Side-chain edits at the interface between a nanobody and tbc-8

The target was the Rab GTPase-activating protein tbc-8 of Caenorhabditis elegans, taken as this sequence: INTKEVRRMAWPYLLGLFEWNESPESRLEQFTSQYWQDIEEWRVLEAEVRRRDEEAFRAARARKAASPVREESCDVFEDPNEPTCSQHYDRENLITLFRANLHRIDKDVERCDRNLMFFSNKDNLESLRRVMYTYVRRNLEEGYTQGMCDLLAPLLVTFEDEALTLECFSLLMLRQRGKFPQRPGMSKCLLNLRSLIQVVDPQIYALISDIDYAQALSFAFRWFLLDFKRELSYECTYKVWEVIWAAQ

The starting binder was a nanobody, numbered sequentially like the target: EVQLVESGGRLVRTGGSLRLSCAASGFTFDWYAMGWFRQAPGKEREVVAAISRSGDSTWHADFVKGRFTISRDNAKNTVYLQMNSLKPEDTAVYYCAADFLYGEDLYTPSAYDYWGQGTQVTVSS

Computed backbone of the complex, before any changes:
Amino acid sequence: INTKEVRRMAWPYLLGLFEWNESPESRLEQFTSQYWQDIEEWRVLEAEVRRRDEEAFRAARARKAASPVREESCDVFEDPNEPTCSQHYDRENLITLFRANLHRIDKDVERCDRNLMFFSNKDNLESLRRVMYTYVRRNLEEGYTQGMCDLLAPLLVTFEDEALTLECFSLLMLRQRGKFPQRPGMSKCLLNLRSLIQVVDPQIYALISDIDYAQALSFAFRWFLLDFKRELSYECTYKVWEVIWAAQ
Amino acid sequence: EVQLVESGGRLVRTGGSLRLSCAASGFTFDWYAMGWFRQAPGKEREVVAAISRSGDSTWHADFVKGRFTISRDNAKNTVYLQMNSLKPEDTAVYYCAADFLYGEDLYTPSAYDYWGQGTQVTVSS
């Protein structure tokens, strides 16, 4: 029988954060210290992002009221949502890229698991936001992908420790990327599902065999992307995740 | 569930004053810019005023400038529209609307995420 206390102890080992013979106390202190240092760094960037949000509100006013001027600064051609840029950005480009990611995070956090009592508490919602901001700041080339909050939220509910949650989430994200190396991994999951359908229900297989398997099985795309998170209650999600993680 | 509930609409005489309120629930209010729109019979819905999520920046349409004032109270999850010197032309259904981080456009109704049911304001001559 799995309790929250047992999961807090076991999940870091299942995800590979600690070796099974490891006593992790000094590493936990290290994670916490680094986590708060990372927060201090990106809070400066976040403050600038929020100033730009206020300026964009003011600019929207000005744009509507002004004559139809087609003269745009070079910033028009530097859409912050388009470039997947390298690590050599100056501060202006860093702030622009970070702003785009924060907006995506903020939207998903606002909508993530709001029916769960844990997230009806605004402080816990802010914890989720801080961990996600920190992850994305560390991994800005990857950036935020829709659904990351769905994978992060159950870890935060279980650990109730932001630094530990971040480290375990980082390892979970590495496993997710391993499932889809070089982009064909999702195709493998869908092909395996099609083969299972062939064995289990030949009538359904016959219906889908004439069309592209990715189209026919697109309903399962989210299952494999989020490890069934949106399809199950938290308790069922925990059991599925523990099986997946143990099977390595 | 998201709710925006307007109140305060009623019949008033020309030159009168009225205060509309919009109570919000089901979302994190201080992450949204808020707007007031109005729709007169036979006309398209038009923006009246907008306010940034912090309340530090406001905008008012020229046809209400000096007469209407938008404000918000983030502790009470409420946005207000103070309407002074009312004219018969102000007769309309007034809607409040919420826009996450205000998006790119204060003016277009389709840019707003959530809408209230509206409250009727009628200004008699």
């Amino acid at each position: 029988i799995n309790t929250k206390e047992v999961r807090r102890m076991a999940w870091p080992y299942l995800l590979g954060l600690f070796e099974w013979n490891e006593s992790p106390e000094s590493r936990l202190e290290q994670f916490t210290s680094q986590y708060w240092q990372d927060i201090e760094e990106w809070r400066v960037l976040e403050a600038e992002v929020r100033r730009r949000d206020e300026e964009a509100f003011r600019a929207a006013r000005a744009r509507k009221a002004a004559s139809p001027v087609r003269e745009e600064s070079c910033d028009v051609f530097e859409d912050p949502n388009e470039p997947t840029c390298s690590q050599h950005y100056d501060r202006e480009n860093l702030i622009t890229l970070f702003r785009a990611n924060l907006h995506r995070i903020d939207k998903d956090v606002e909508r993530c698991d709001r029916n769960l009592m844990f997230f009806s508490n605004k402080d816990n919602l802010e914890s989720l936001r801080r961990v996600m901001y920190t992850y994305v700041r560390r991994n800005l080339e990857e950036g935020y992908t829709q659904g990351m909050c769905d994978l992060l939220a159950p870890l935060l509910v279980t650990f109730e420790d932001e630094a530990l949650t971040l480290e375990c989430f980082s390892l979970l994200m590495l496993r997710q990327r391993g499932k889809f190396p070089q982009r064909p991994g999702m195709s493998k999951c869908l092909l395996n599902l099609r083969s299972l359908i062939q064995v289990v229900d030949p009538q359904i297989y016959a219906l889908i065999s004439d069309i592209d398997y990715a189209q026919a099985l697109s309903f399962a795309f989210r299952w494999f992307l989020l490890d069934f998170k949106r399809e199950l209650s938290y308790e069922c999600t925990y059991k599925v995740w523990e099986v997946i993680w143990a099977a390595q | 569930e998201v709710q925006l509930v307007e109140s305060g609409g009623r019949l008033v005489r020309t030159g009168g004053s009225l205060r509309l309120s919009c109570a919000a629930s089901g979302f994190t209010f201080d992450w949204y810019a808020m707007g007031w729109f109005r729709q007169a019979p036979g006309k398209e819905r038009e923006v009246v005023a907008a306010i940034s999520r912090s309340g530090d920046s406001t905008w008012h349409a020229d046809f209400v400038k000096g007469r209407f004032t938008i404000s918000r109270d983030n502790a009470k999850n409420t946005v207000y529209l103070q309407m002074n010197s009312l004219k018969p032309e102000d007769t309309a259904v007034y809607y409040c609307a919420a826009d996450f981080l205000y998006g790119e456009d204060l003016y277009t109704p389709s840019a707003y995420d959530y809408w209230g049911q509206g409250t009727q304001v009628t200004v008699s001559s």

All structures were computed rather than measured, so every effect on binding is a prediction.

In the first step, the binder received R53->W, L101->S and G103->A, and predicted binding probably deteriorated. Binder R53, in CDR2, had sat near the like charge of target R50, whereas tryptophan lay against target R50 and D53 and hydrogen-bonded to the R50 backbone. In CDR3, position 101 still had no steady partner, and A103 only grazed target R63. The pose shifted, costing binder D30 its salt bridge to target K122. No single edit could be blamed, and the starting design remained the baseline.

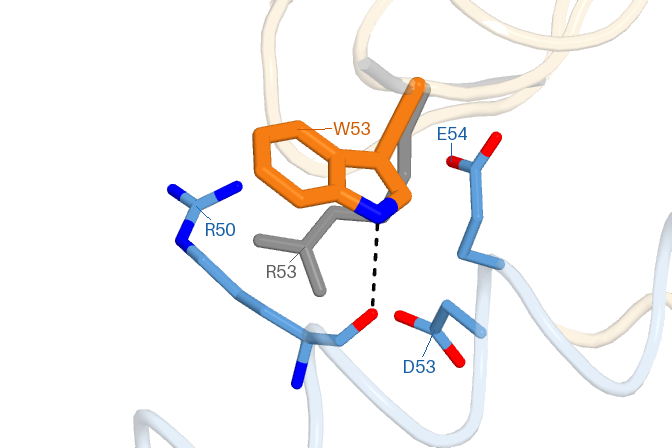
R53->W near target R50, D53 and E54, with the old side chain gray, the new one orange and target residues blue. In every panel, a dashed line is a polar contact in that particular model; the discussion ignores those that don't recur across predictions.

After Y102->W and D113->Y, both in CDR3, the binder was predicted to hold the target far more loosely than the baseline did. Y102 had rested against target D53, while D113 had made no lasting contact. The variant could not be placed reliably on the target, so its contacts offered no explanation. Both edits were dropped.

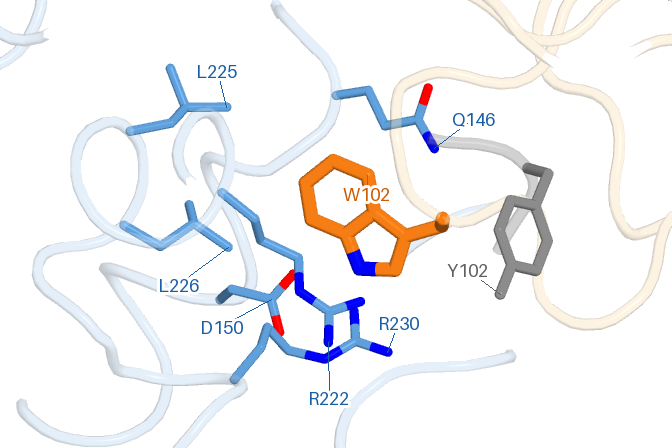
Y102->W, with the old binder overlaid on the new pose and target Q146, D150, R222, L225, L226 and R230 drawn.

The binder was next altered by T28->R, R53->W and L101->D, and its modelled grip tightened. In CDR1, T28 had hydrogen-bonded to target E110. In the shifted pose, the longer arginine bonded to target Y133 and lay along R129 despite their like charges. W53 again replaced a likely repulsion from target R50 with packing and a backbone hydrogen bond, while D101 formed a salt bridge with target R99 where leucine had found no partner. Since W53 also appeared in the first step, the difference plausibly lay in its accompanying edits. This design became the baseline.

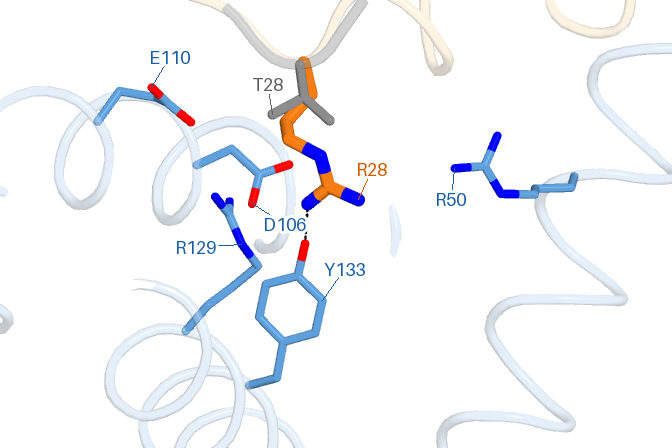
T28->R among target R50, D106, E110, R129 and Y133.

Computed binding strength for the S52->V variant was far lower than for the baseline. This CDR2 serine had hydrogen-bonded to target E54 while sitting against F57, and with valine no dependable pose emerged. Valine lacks the hydroxyl and adds a branch, which suggested that the site needed a small polar side chain. Serine was retained.

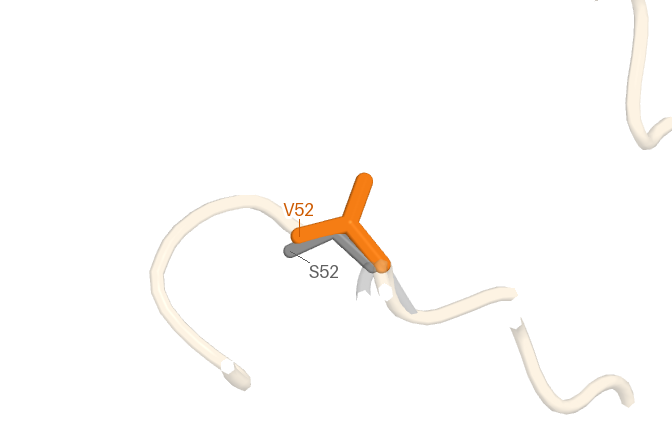
S52->V, with the old binder overlaid on the new pose.

The next step introduced F100->W and D101->S in CDR3, and predicted affinity improved. F100 had lain against target R99 and H103. Tryptophan extended that packing to L102 and D106 and hydrogen-bonded to D106, as its ring nitrogen allows. S101 gave up the salt bridge to target R99 but bonded to that residue through the backbone and also to target D53, which an aspartate would tend to repel. Both edits were carried forward, their separate contributions unresolved.

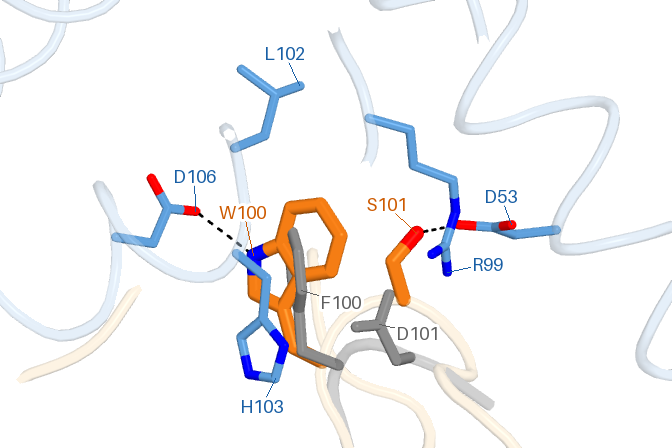
F100->W and D101->S with target D53, R99, L102, H103 and D106.

For the variant with F27->Y and L106->F, predicted binding persisted essentially unchanged. In CDR3, leucine had reached only target F57, whereas phenylalanine covered F57, A60 and R61. In CDR1, Y27 merely brushed target E110, against which F27 had packed. Gains and losses may have cancelled, and the baseline stood.

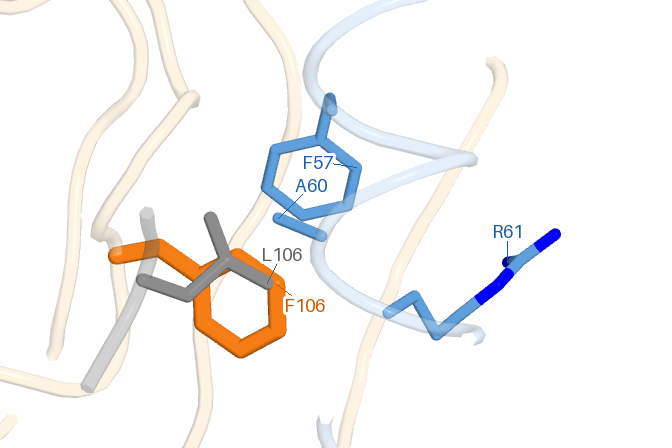
L106->F beside target F57, A60 and R61.

After S57->K and S101->K, the binder was expected to hold on far more loosely than the baseline. S57, in CDR2, had hydrogen-bonded to target E54 and R58, and S101 to target D53. In a shifted pose, K57 formed a salt bridge with target E55 but approached R58, while K101 paired with target D106 but approached R129. Long cations apparently fitted poorly among these mixed charges, and neither was kept.

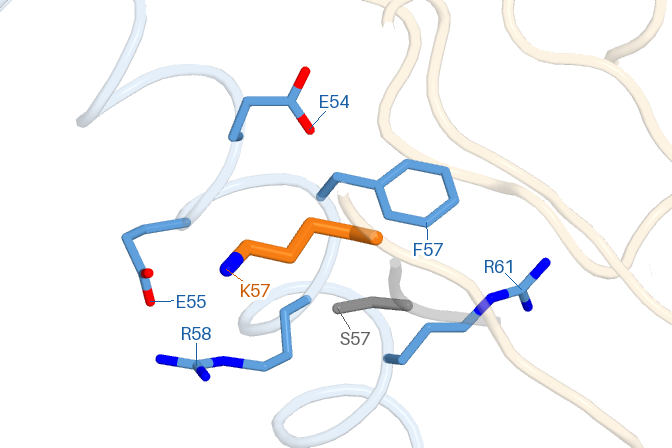
S57->K with target E54, E55, F57, R58 and R61.

Altering the binder by A98->R and L106->F left its predicted grip about as it was. At the base of CDR3, arginine formed a salt bridge with target E110 where alanine had made no steady contact, and F106 again spread over target F57, A60 and R61. The pose moved, however, and binder R28 exchanged its bonds to target D106 and Y133 for a salt bridge with E126. The baseline was unchanged.

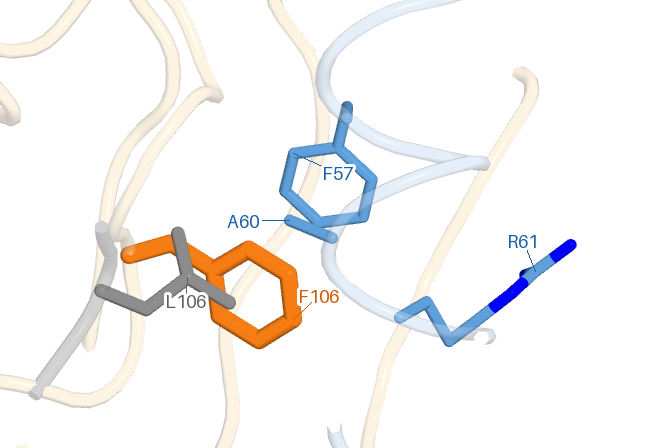
L106->F and target F57, A60 and R61.

With H60->Y, F63->S and L106->F, computed binding strength seemed slightly higher than for the baseline. Neither framework position, 60 or 63, engaged the target before or after. F106 made the same broader contacts as in two steps that had brought no gain, so these alone did not explain the small advantage. All three edits entered the baseline.

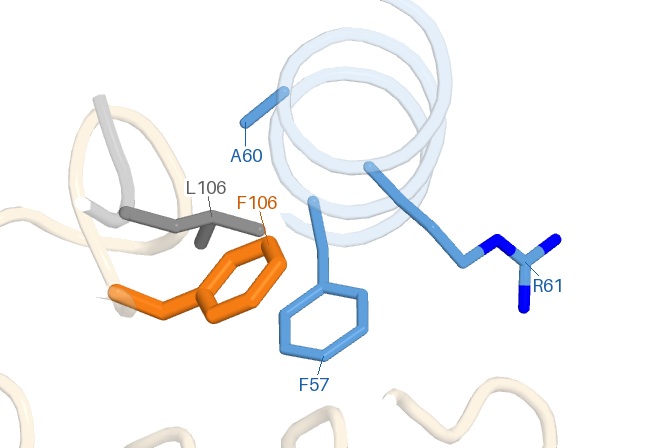
Target F57, A60 and R61 around the binder edit L106->F.

The following step brought Y32->H, W100->F and S110->E, and predicted affinity worsened. In CDR1, Y32 had skimmed target D106 and E110, and histidine skimmed only the latter. W100 by now lay against target K107 and E110, as did its smaller replacement, while binder position 110 in CDR3 had no steady partner in either form. Binder R28 lost its salt bridge to target D106, but the edited sites themselves revealed little about the cause. The edits were discarded.

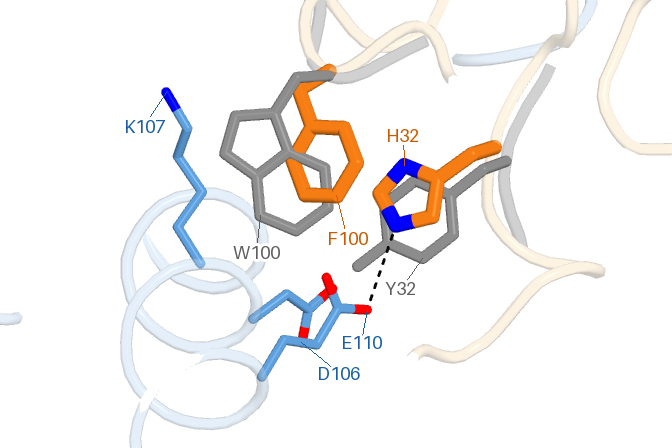
W100->F and Y32->H with target D106, K107 and E110.

For the variant with W31->D, S52->K and S54->H, modelled binding deteriorated greatly. W31, in CDR1, had rested on target E46 and R50, and both CDR2 serines had hydrogen-bonded to target E54. No trustworthy pose was found. The result agreed with the earlier sensitivity of position 52, although the other edits could also have contributed, and none was kept.

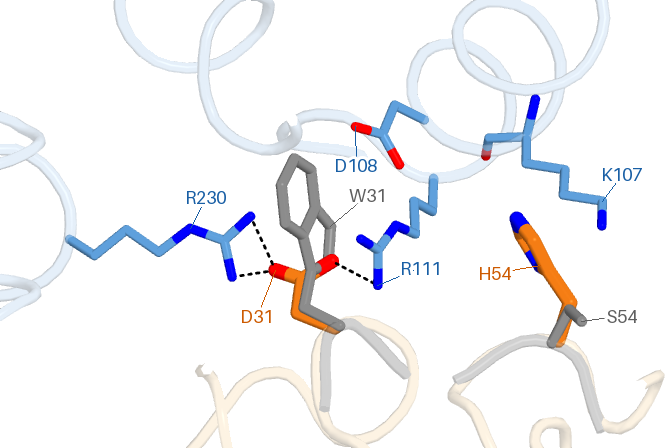
W31->D and S54->H, with the old binder overlaid on the new pose and target K107, D108, R111 and R230 drawn.

After Y32->H, A98->R and W100->E, the binder was predicted to hold on slightly more tightly than the baseline. H32 lost the faint contacts of tyrosine, and R98 again bridged to target E110. E100 gave up the packing of tryptophan and only grazed target K107. A better charge match to target K107 and E110 may have offset the lost ring, though no edit was isolated. This design became the baseline.

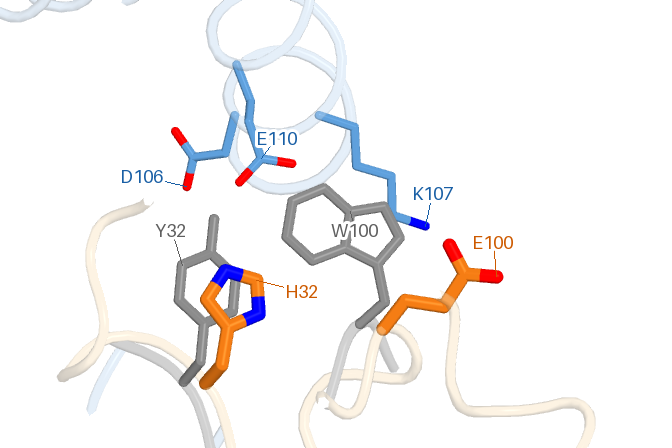
W100->E and Y32->H with target D106, K107 and E110.

The binder was then altered by E100->L, and its computed grip loosened slightly. Leucine packed more fully against target K107 but could offer it no opposite charge, and binder R28 lost its bonds to target D106 and Y133. Either effect might have outweighed the added packing. Glutamate stayed.

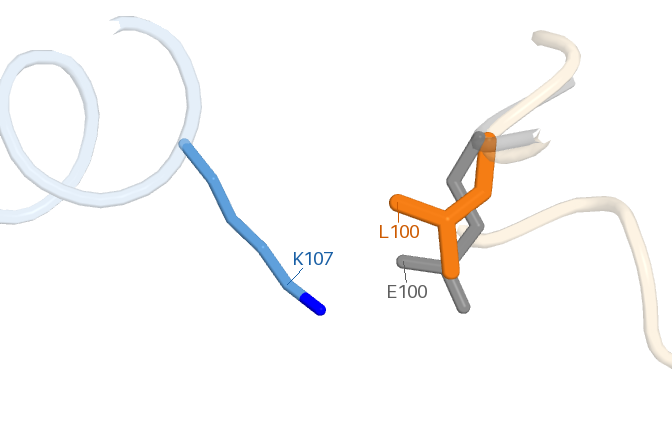
E100->L beside target K107.

Predicted binding strength for the variant with S52->I and Y114->W was far lower than for the baseline. Isoleucine lay against target E54 and F57 without the hydrogen bond of serine. At the end of CDR3, W114 lost the slight contacts of tyrosine with target E110 and R111. The earlier valine result made position 52 the likelier cause, and both edits were rejected.

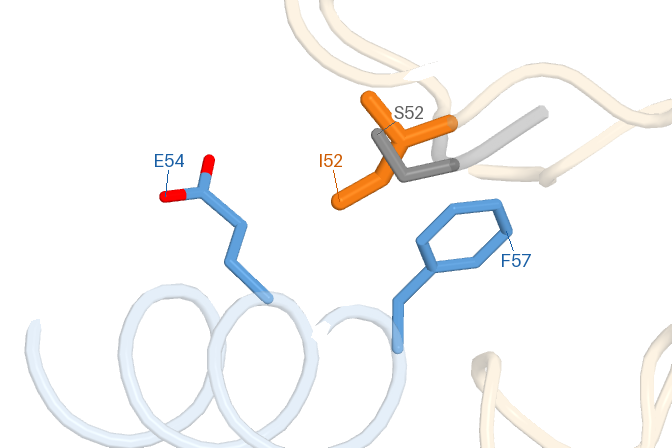
S52->I with target E54 and F57.

The best design carried T28->R, Y32->H, R53->W, H60->Y, F63->S, A98->R, F100->E, L101->S and L106->F, and was predicted to bind far better than the start: EVQLVESGGRLVRTGGSLRLSCAASGFRFDWHAMGWFRQAPGKEREVVAAISWSGDSTWYADSVKGRFTISRDNAKNTVYLQMNSLKPEDTAVYYCARDESYGEDFYTPSAYDYWGQGTQVTVSS

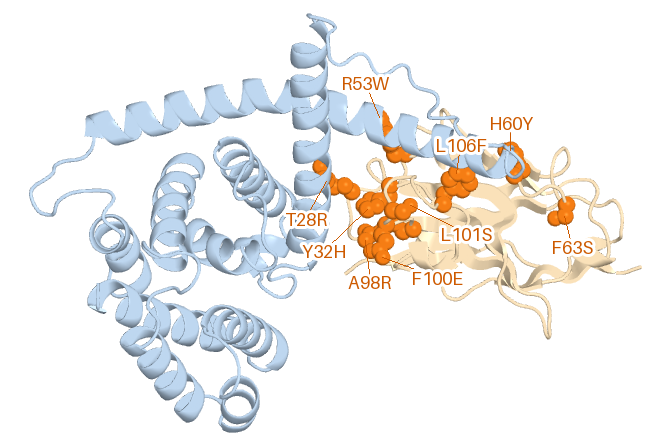
The final complex, with the target pale blue, the binder pale orange and side chains that differ from the start as orange spheres.

Overall, the predictions favored small hydroxyl side chains facing target E54, supplied by binder S52, S54 and S57. The evidence was firmest for S52, since every variant replacing it fared far worse. Aromatic binder residues supplied much of the packing: W31 and W53 on target R50, Y102 against target D53, H103 and K107, and W59, F106 and Y107 along the target helix from F57 to K64. The favored design also paired binder R28, D30, R98 and E104 with target D106, R50, E110 and R99, respectively, although none of these pairs was tested alone. At binder position 100, glutamate was slightly preferred to leucine. The predictions disfavored larger side chains at binder position 52, lysines together at 57 and 101, and Y102->W combined with D113->Y.